Interviewer: What surface of the target does the binder cover?

Designer: This antibody Fv covers an N-terminal helix and the neighbouring C-terminal loop of a WYL domain-containing protein from Asticcacaulis. All structures and binding effects here are model predictions, and experiments might disagree.

Interviewer: The target sequence is: MAEAPQASSTRNVEHEQALCQAIIAGVQVILRYEDGKNERTFEPFAVYYTAKDRSRVSVSGVQVRDSAKPIGPSTPQAFDVAKITRITITSKKFKPDPRFTPTDRLYANGIICYAKV

The starting binder, numbered sequentially along each chain, is: VH: QVQLVQSGAEVKKPGASVKVSCKASGYTFTKRPIHWVRQAPGQGLEWMGTISPKYNFPNYAQKFQGRVSMTRDTSTSTVYMELSSLRYEDTAVYYCARGLDYPDGEYSVGQLFALAYWGQGTLVTVSS VL: QSVLTQPASVSGSPGQSITISCTGTSSDVGNLEFVSWYQQHPGKAPKLMIYEVSKRPSGVSSRFSGSKSGNTASLTISGLQAEDEADYYCFSIIQGEGAVFGGGTKLTVL

Modelled complex:
């Protein structure tokens, strides 16, 4: 059985580039993920490949809010960019968590863009 | 064939505003950010900011924050740069620029900021 | 005052090699992985010569090469020719801010 193509229709390159622009600008984003209608306020660190053939891309960072939950502590998160259904780029600046490093094994398949701390 | 065609030269008085346009053709307008770069006479290049057209998302250099506005009209594939409260030192050639070509899905952020395509430039003169 | 420092001028004779440096001076400057270099002749728009440190776009002579070491990127022009006389700029992404050009270097061919 031929493997389904991992062409541009599987990756959302426009979302990847928008996240990279937000990372470069150092601003929070609001995103919706999969079937959820809740909005997640997210501080992105890196957009990176999760497959060696570069067919899958994720974004790592810190989720600071979830509209479906009471206000609570920020949590580390990673999202499959293809499963993000909406991105809103805000003007709210943030400083990246200083524990972030682009040499982490999480990024072993390659980084598209990242926040230097 | 990628082309960036800018509006014509402008003469403005101090304190006024100027709005320069940049019409893009030869590629999918919403897929590439557009940068604005200026150059005062006898001076170096100065990055002013970028706009991501699909998301209407500008990112401004700190020096221009508060005085610059970058917008777009997707129906005409045109970006605009407006600079307000003009001063004599704002006299410059203003360029729009776009990053390097790449196959879909095989980009890097370095290519988005590798300014391969430039408009012809727009001279803005600020004088009394 | 750019966070990317270039020498104001460099000179060389035809046939020689010259190197133009571009040094980051702030912890907010990236590691120069995305530095690009531009050539500008008087009255013309800049031309992209090198991107991502060492890559040449199509149509740029192999006499132009790029490298980096630490926080310093370098543009090297070998076999110097009269038409290489121009201004040269480095350009890099600045994390959390956007991007910046270096101050520029005037290359004179003697």
């Amino acid at each position: 059985m031929a493997e389904a193509p991992q062409a541009s229709s599987t990756r959302n390159v426009e979302h990847e580039q928008a996240l990279c622009q937000a990372i470069i600008a150092g601003v929070q984003v609001i995103l919706r993920y999969e079937d959820g209608k809740n909005e997640r306020t997210f501080e992105p660190f890196a957009v990176y490949y999760t497959a060696k053939d570069r067919s899958r891309v994720s974004v790592s960072g810190v989720q600071v809010r979830d509209s479906a939950k009471p206000i609570g502590p920020s949590t580390p998160q990673a999202f499959d960019v293809a499963k993000i259904t909406r991105i809103t780029i805000t003007s709210k600046k943030f400083k990246p968590d200083p524990r972030f490093t682009p040499t982490d094994r999480l990024y072993a398949n390659g980084i598209i863009c990242y926040a230097k701390v | 064939q990628v082309q960036l065609v800018q509006s014509g030269a402008e003469v403005k008085k101090p304190g006024a505003s100027v709005k320069v346009s940049c019409k893009a053709s030869g590629y999918t307008f919403t897929k590439r950010p557009i940068h604005w770069v200026r150059q005062a006479p006898g001076q170096g290049l100065e990055w002013m900011g970028t706009i991501s057209p699909k998301y209407n998302f500008p990112n401004y250099a700190q020096k221009f924050q508060g005085r610059v506005s970058m917008t777009r009209d997707t129906s005409t594939s045109t970006v605009y740069m407006e600079l307000s409260s003009l001063r004599y030192e704002d006299t410059a050639v203003y360029y729009c620029a776009r990053g390097l070509d790449y196959p879909d899905g095989e980009y890097s952020v370095g290519q988005l900021f590798a300014l391969a395509y430039w408009g012809q430039g727009t001279l803005v003169t600020v004088s009394s | 005052q750019s966070v990317l420092t270039q020498p104001a001028s460099v000179s060389g004779s035809p046939g020689q090699s010259i190197t133009i440096s571009c040094t980051g001076t702030s912890s907010d400057v990236g590691n120069l992985e995305f530095v690009s270099w531009y050539q500008q002749h008087p009255g013309k728009a800049p031309k992209l010569m090198i991107y991502e440190v060492s890559k040449r776009p199509s149509g740029v002579s192999s006499r132009f090469s790029g490298s980096k070491s630490g926080n310093t990127a370098s543009l090297t022009i070998s076999g110097l020719q009269a038409e290489d006389e121009a201004d040269y700029y480095c350009f890099s992404i600045i994390q959390g801010e956007g991007a910046v050009f270096g101050g520029g270097t005037k290359l004179t061919v003697l």

Each step mutates the reference, meaning the best design so far. What happens to affinity with heavy-chain E106Y?

Designer: Predicted affinity rises. E106, in CDR-H3, has no steady contact, whereas tyrosine lies against target Y49 and R54, plausibly because a ring suits aromatic and arginine neighbours. Elsewhere, heavy-chain Y55 gains a hydrogen bond to target H15, and heavy-chain K54 loses its salt bridge to target E14. This becomes the reference.

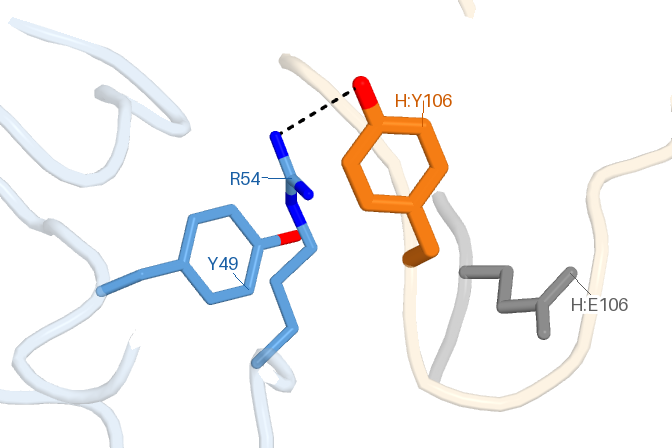
Heavy-chain E106Y with target Y49 and R54; close-ups show the old side chain gray, the new orange and target residues blue. In every panel, a dashed line is a polar contact in that particular model; the discussion ignores those that don't recur across predictions.

Interviewer: My colleague thinks heavy-chain K31W and L112T with light-chain N31D and F34R bind more poorly. Is that true?

Designer: Yes, predicted binding is far poorer, with no reliable placement. In the reference, heavy-chain K31 and L112 both meet target Q17, and light-chain F34 rests on target Y114 and K116. Arginine might repel that lysine, but no single mutation can be blamed.

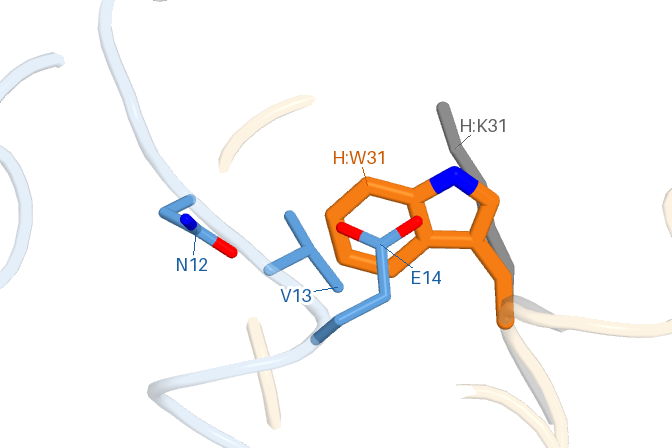
Heavy-chain K31W, overlaid on the reference pose, with target N12, V13 and E14.

Interviewer: How do heavy-chain G105Y and Y107R with light-chain G30L and F34A alter the interaction?

Designer: The modelled interaction is diminished. Heavy-chain Y107 hydrogen-bonds to target E16 and Y49 and lies against Q17 and I112; arginine reaches only target V13. Light-chain A34 also loses the phenylalanine's contacts, so both missing rings may matter. Heavy-chain Y105 keeps the backbone bond to target R11.

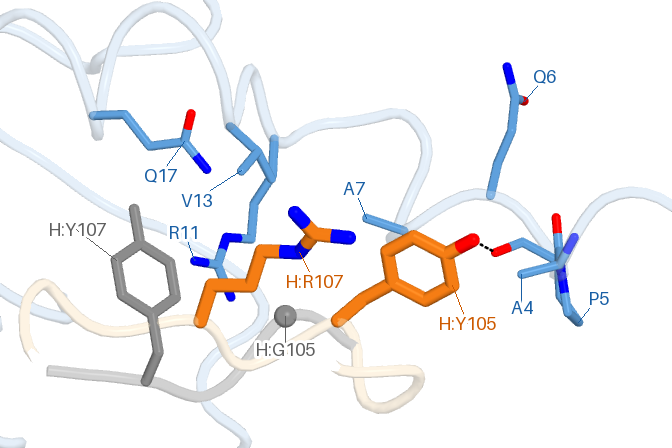
Heavy-chain Y107R and G105Y with target residues including R11, V13 and Q17.

Interviewer: Could heavy-chain L112F weaken the interaction?

Designer: Yes, it is predicted to weaken it greatly. Leucine, in CDR-H3, sits against target Q17, and with phenylalanine no dependable complex emerges. Both are hydrophobic, so I infer that shape matters here.

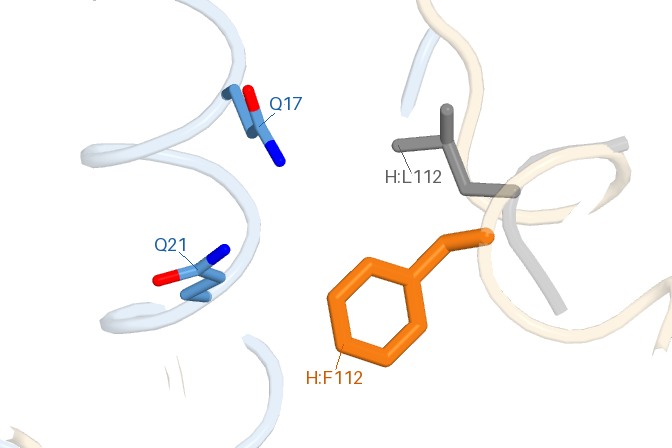
Heavy-chain L112F with target Q17 and Q21.

Interviewer: What happens to affinity with heavy-chain R32E, F57L, Y107F and F113N?

Designer: Predicted affinity falls sharply, and the binding position is uncertain. Y107F removes a hydroxyl that could bond to target E16, while F113N puts a polar group where a ring covered target I24. Either could contribute, as could the other mutations.

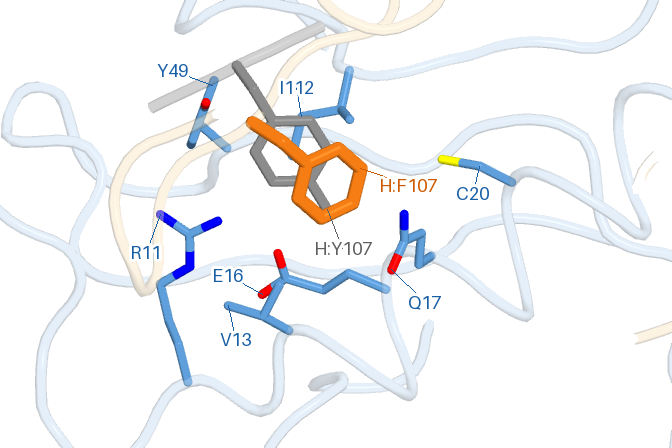
Heavy-chain Y107F with target residues including E16, Q17, Y49 and I112.

Interviewer: Is my colleague right that heavy-chain R32K, P33A, F57L and Y107N bind more poorly?

Designer: Yes, much more poorly in the model. Of the tyrosine's partners, N107 retains only target I112. Heavy-chain K31 and L112 lose target Q17, and heavy-chain Y106 loses target Y49. L57 still reaches target I89, which points tentatively toward a loosened CDR-H3.

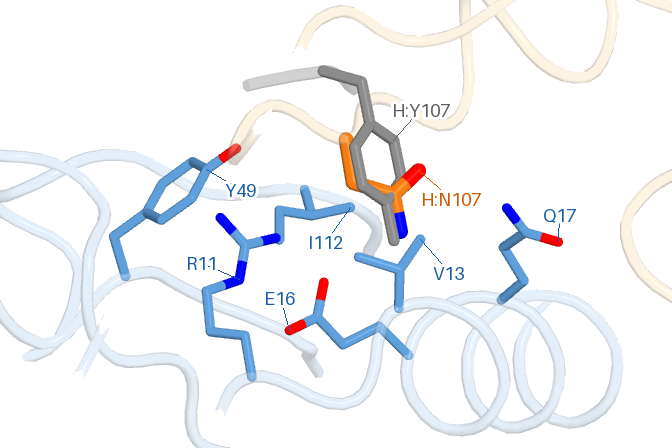
Heavy-chain Y107N with target residues including E16, Q17, Y49 and I112.

Interviewer: How does heavy-chain T50H alter the interaction?

Designer: The predicted interaction is greatly diminished. Threonine, in CDR-H2, only grazes target Q21, and histidine makes no lasting contact. That small loss hardly explains the result; perhaps the larger ring disturbs neighbouring loops.

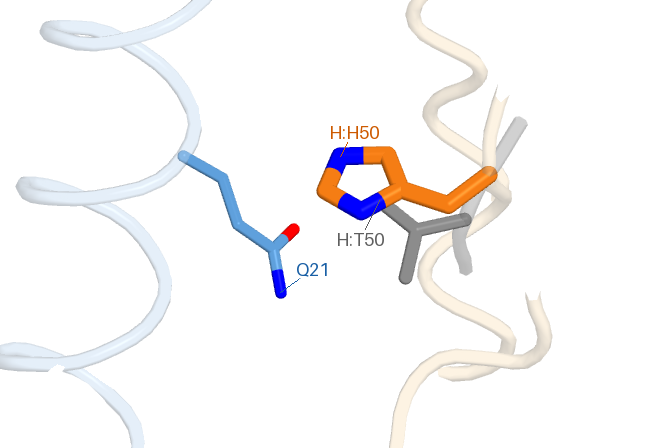
Heavy-chain T50H with target Q21.

Interviewer: Could heavy-chain T50Y, S52T and F57I with light-chain G96V weaken it?

Designer: Yes, they likely weaken it severely, and the model cannot settle on an arrangement. Light-chain G96, in CDR-L3, uses its backbone to hydrogen-bond with target I24 and K93, a geometry valine may not allow. Heavy-chain position 50 also gains a ring again, so the causes are entangled.

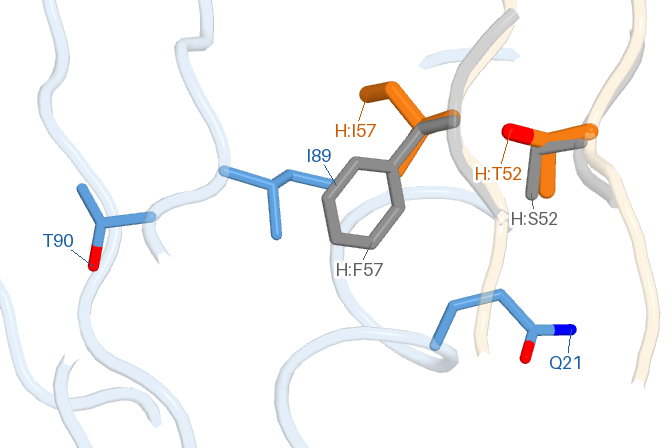
Heavy-chain F57I and S52T, overlaid on the reference pose, with target Q21, I89 and T90.

Interviewer: What happens to affinity with heavy-chain P33V, S52G and Y55F plus light-chain Q95R?

Designer: Computed affinity falls. Heavy-chain F55 loses the hydrogen bond to target H15 but adds contact with E14. Light-chain R95 trades backbone partners, target I23 and K116 for F94, and lies along target G26, P96 and A115. Heavy-chain V33 and G52 merely brush the helix. These mixed changes identify no culprit.

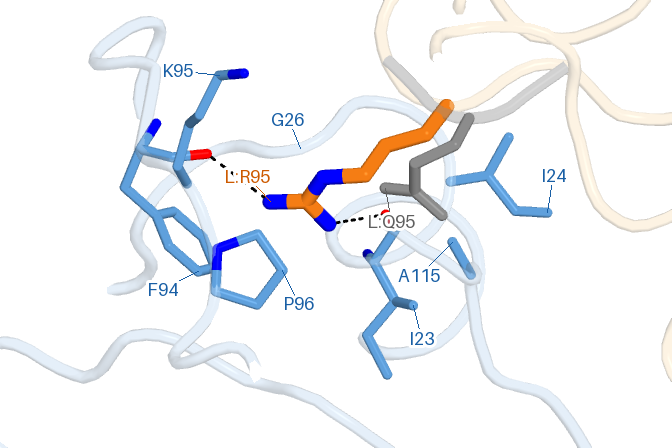
Light-chain Q95R with target residues including G26, F94, P96 and A115.

Interviewer: My colleague expects poorer binding from heavy-chain Y55K and Y102N with light-chain G30Y and F34L. Do you agree?

Designer: Yes, far poorer binding is predicted, without a trustworthy pose. The set removes rings that meet target H15, Q17 and Y114, including heavy-chain Y102, which hydrogen-bonds to Q17. The replacements may not cover the same surface.

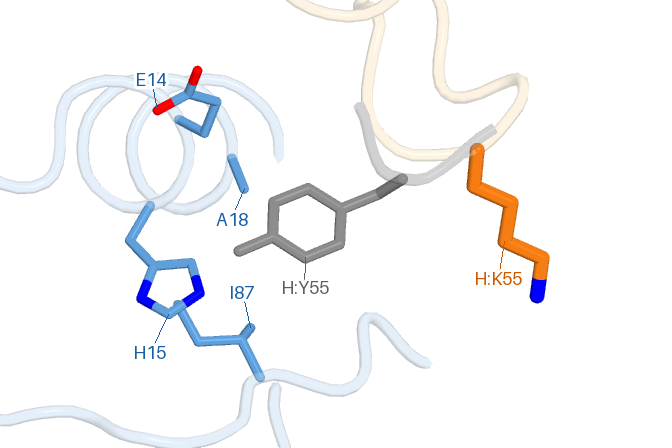
Heavy-chain Y55K with target E14, H15, A18 and I87.

Interviewer: How do heavy-chain K54R, N59I and V109R with light-chain I94L alter the interaction?

Designer: It is strongly diminished in the prediction, with no clear docking. Heavy-chain V109 pairs backbone to backbone with target I112 and touches C113. Long, charged arginine may fit that close approach badly, though it isn't tested alone.

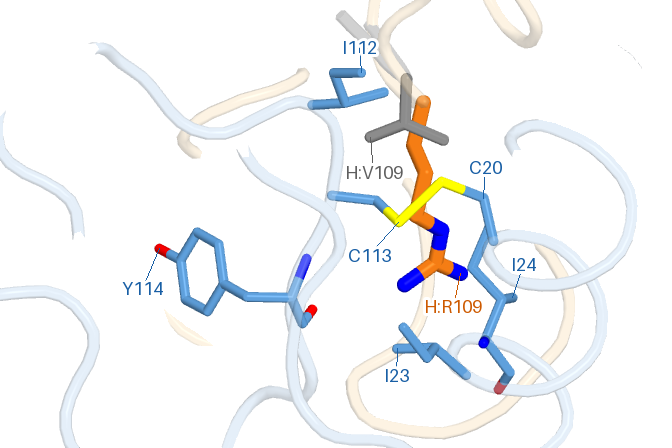
Heavy-chain V109R, overlaid on the reference pose, with target residues including I24, I112 and C113.

Interviewer: Could heavy-chain F57L and L112T with light-chain G30A and I93A weaken it?

Designer: Yes, a large weakening is expected, and the placement is unresolved. The side chains meeting target I89, Q17 and I24 all shrink, which plausibly leaves too little nonpolar contact.

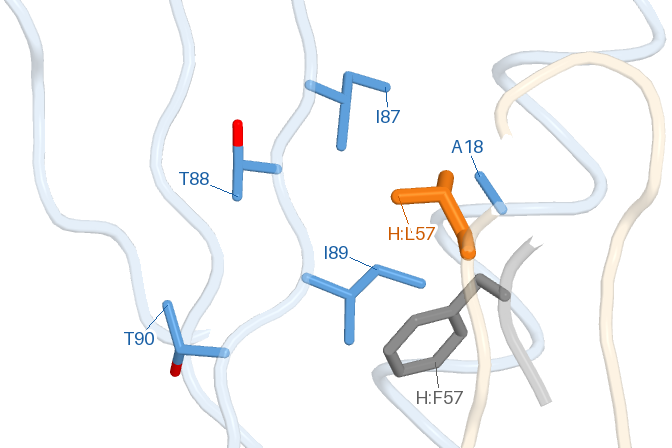
Heavy-chain F57L with target residues including A18 and I89.

Interviewer: What happens to affinity with heavy-chain N59H, S108G and F113L plus light-chain G98S?

Designer: Modelled affinity falls steeply, with no convincing complex. In the reference, heavy-chain S108 contacts target I112, while the other three positions border target I24. That patch may tolerate little reshaping.

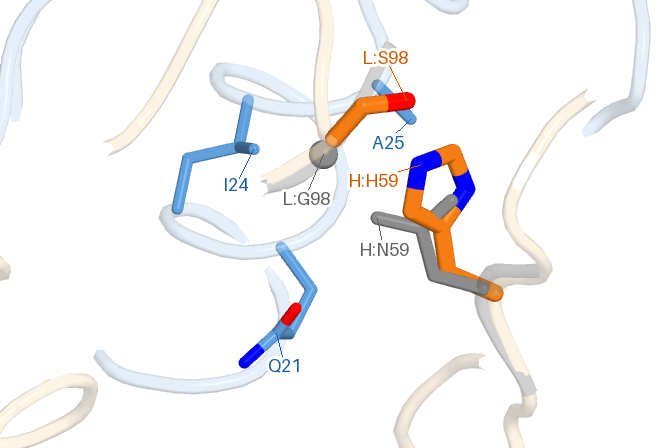
Heavy-chain N59H and light-chain G98S, overlaid on the reference pose, with target Q21, I24 and A25.

Interviewer: Do heavy-chain R32E, Y102W and F113L with light-chain F34N bind more poorly, as my colleague thinks?

Designer: Yes, the prediction is much poorer, and the orientation is unclear. Tryptophan lacks the tyrosine hydroxyl available to target Q17, and the rings against target I24 and Y114 disappear. Their separate effects remain unknown.

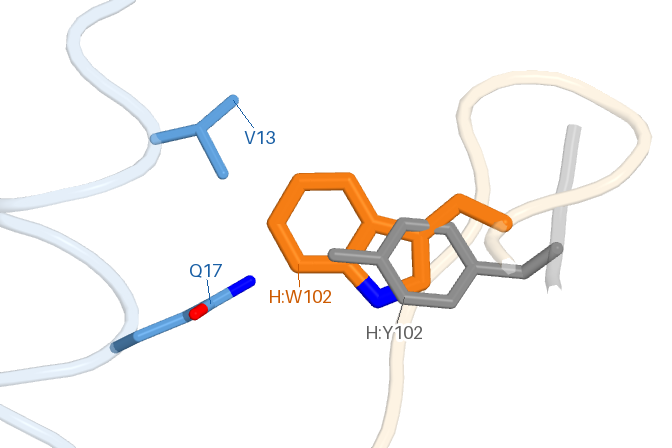
Heavy-chain Y102W, overlaid on the reference pose, with target V13 and Q17.

Interviewer: How do heavy-chain S52L, Y55F and G105N with light-chain Q95R alter the interaction?

Designer: The predicted interaction is enhanced. Heavy-chain S52 only skims target Q21, whereas leucine nestles against Q17, A18 and Q21. Heavy-chain N105 retains the backbone bond to target R11. Heavy-chain F55 and light-chain R95 make the same contacts as in the losing set with P33V and S52G, so that pair doesn't guarantee a gain. Leucine filling space along the helix is a plausible explanation, but it isn't isolated. All four mutations enter the reference.

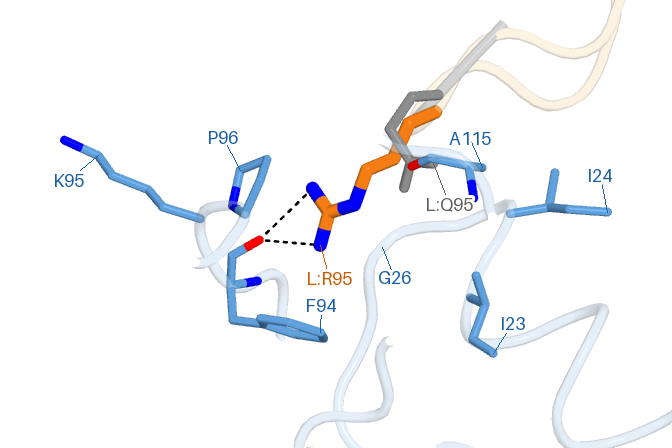
Light-chain Q95R with target residues including G26, F94, P96 and A115.

Interviewer: Could light-chain I93F weaken the interaction?

Designer: Yes, it likely weakens it substantially. Phenylalanine still meets target I24, as isoleucine does, but nearby light-chain R95 loses target G26, F94 and A115. The bulkier ring may displace CDR-L3.

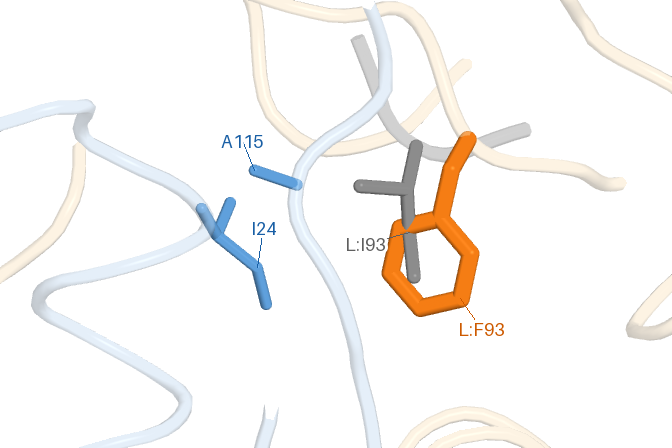
Light-chain I93F with target I24 and A115.

Interviewer: Which design is best overall?

Designer: The one carrying heavy-chain S52L, Y55F, G105N and E106Y with light-chain Q95R. It is predicted to bind far better than the start, with moderate confidence in its interface.

Its sequence is: VH: QVQLVQSGAEVKKPGASVKVSCKASGYTFTKRPIHWVRQAPGQGLEWMGTILPKFNFPNYAQKFQGRVSMTRDTSTSTVYMELSSLRYEDTAVYYCARGLDYPDNYYSVGQLFALAYWGQGTLVTVSS VL: QSVLTQPASVSGSPGQSITISCTGTSSDVGNLEFVSWYQQHPGKAPKLMIYEVSKRPSGVSSRFSGSKSGNTASLTISGLQAEDEADYYCFSIIRGEGAVFGGGTKLTVL

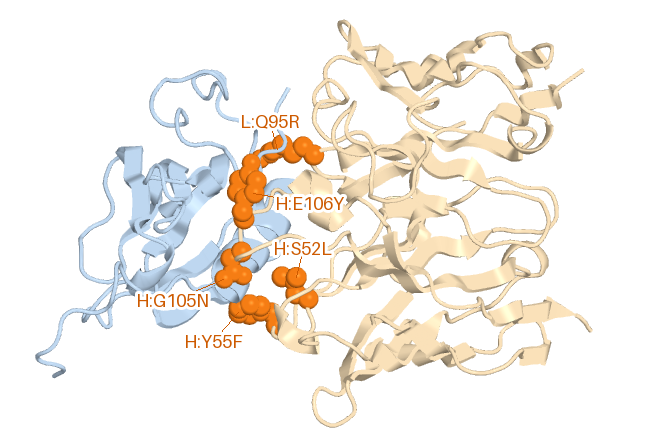
The whole final complex, target pale blue and binder pale orange, with side chains that differ from the start as orange spheres.

Interviewer: What does this target want from a binder?

Designer: The predictions favor heavy-chain tyrosines at 106, against target Y49 and R54, and at 102 and 107, hydrogen-bonding to target Q17 and E16. The best design covers the helix with nonpolar heavy-chain L52, F55, L112 and F113, plus light-chain I93. Heavy-chain V109 and light-chain G96 supply backbone bonds, light-chain F34 covers target Y114, and light-chain R95 reaches target P96 and A115.

The clearest things to avoid are the rings that fail on their own: histidine at heavy-chain 50, and phenylalanine at heavy-chain 112 or light-chain 93. The predictions also favor keeping heavy-chain Y107 and F113 and light-chain F34, though that evidence comes only from combined mutations.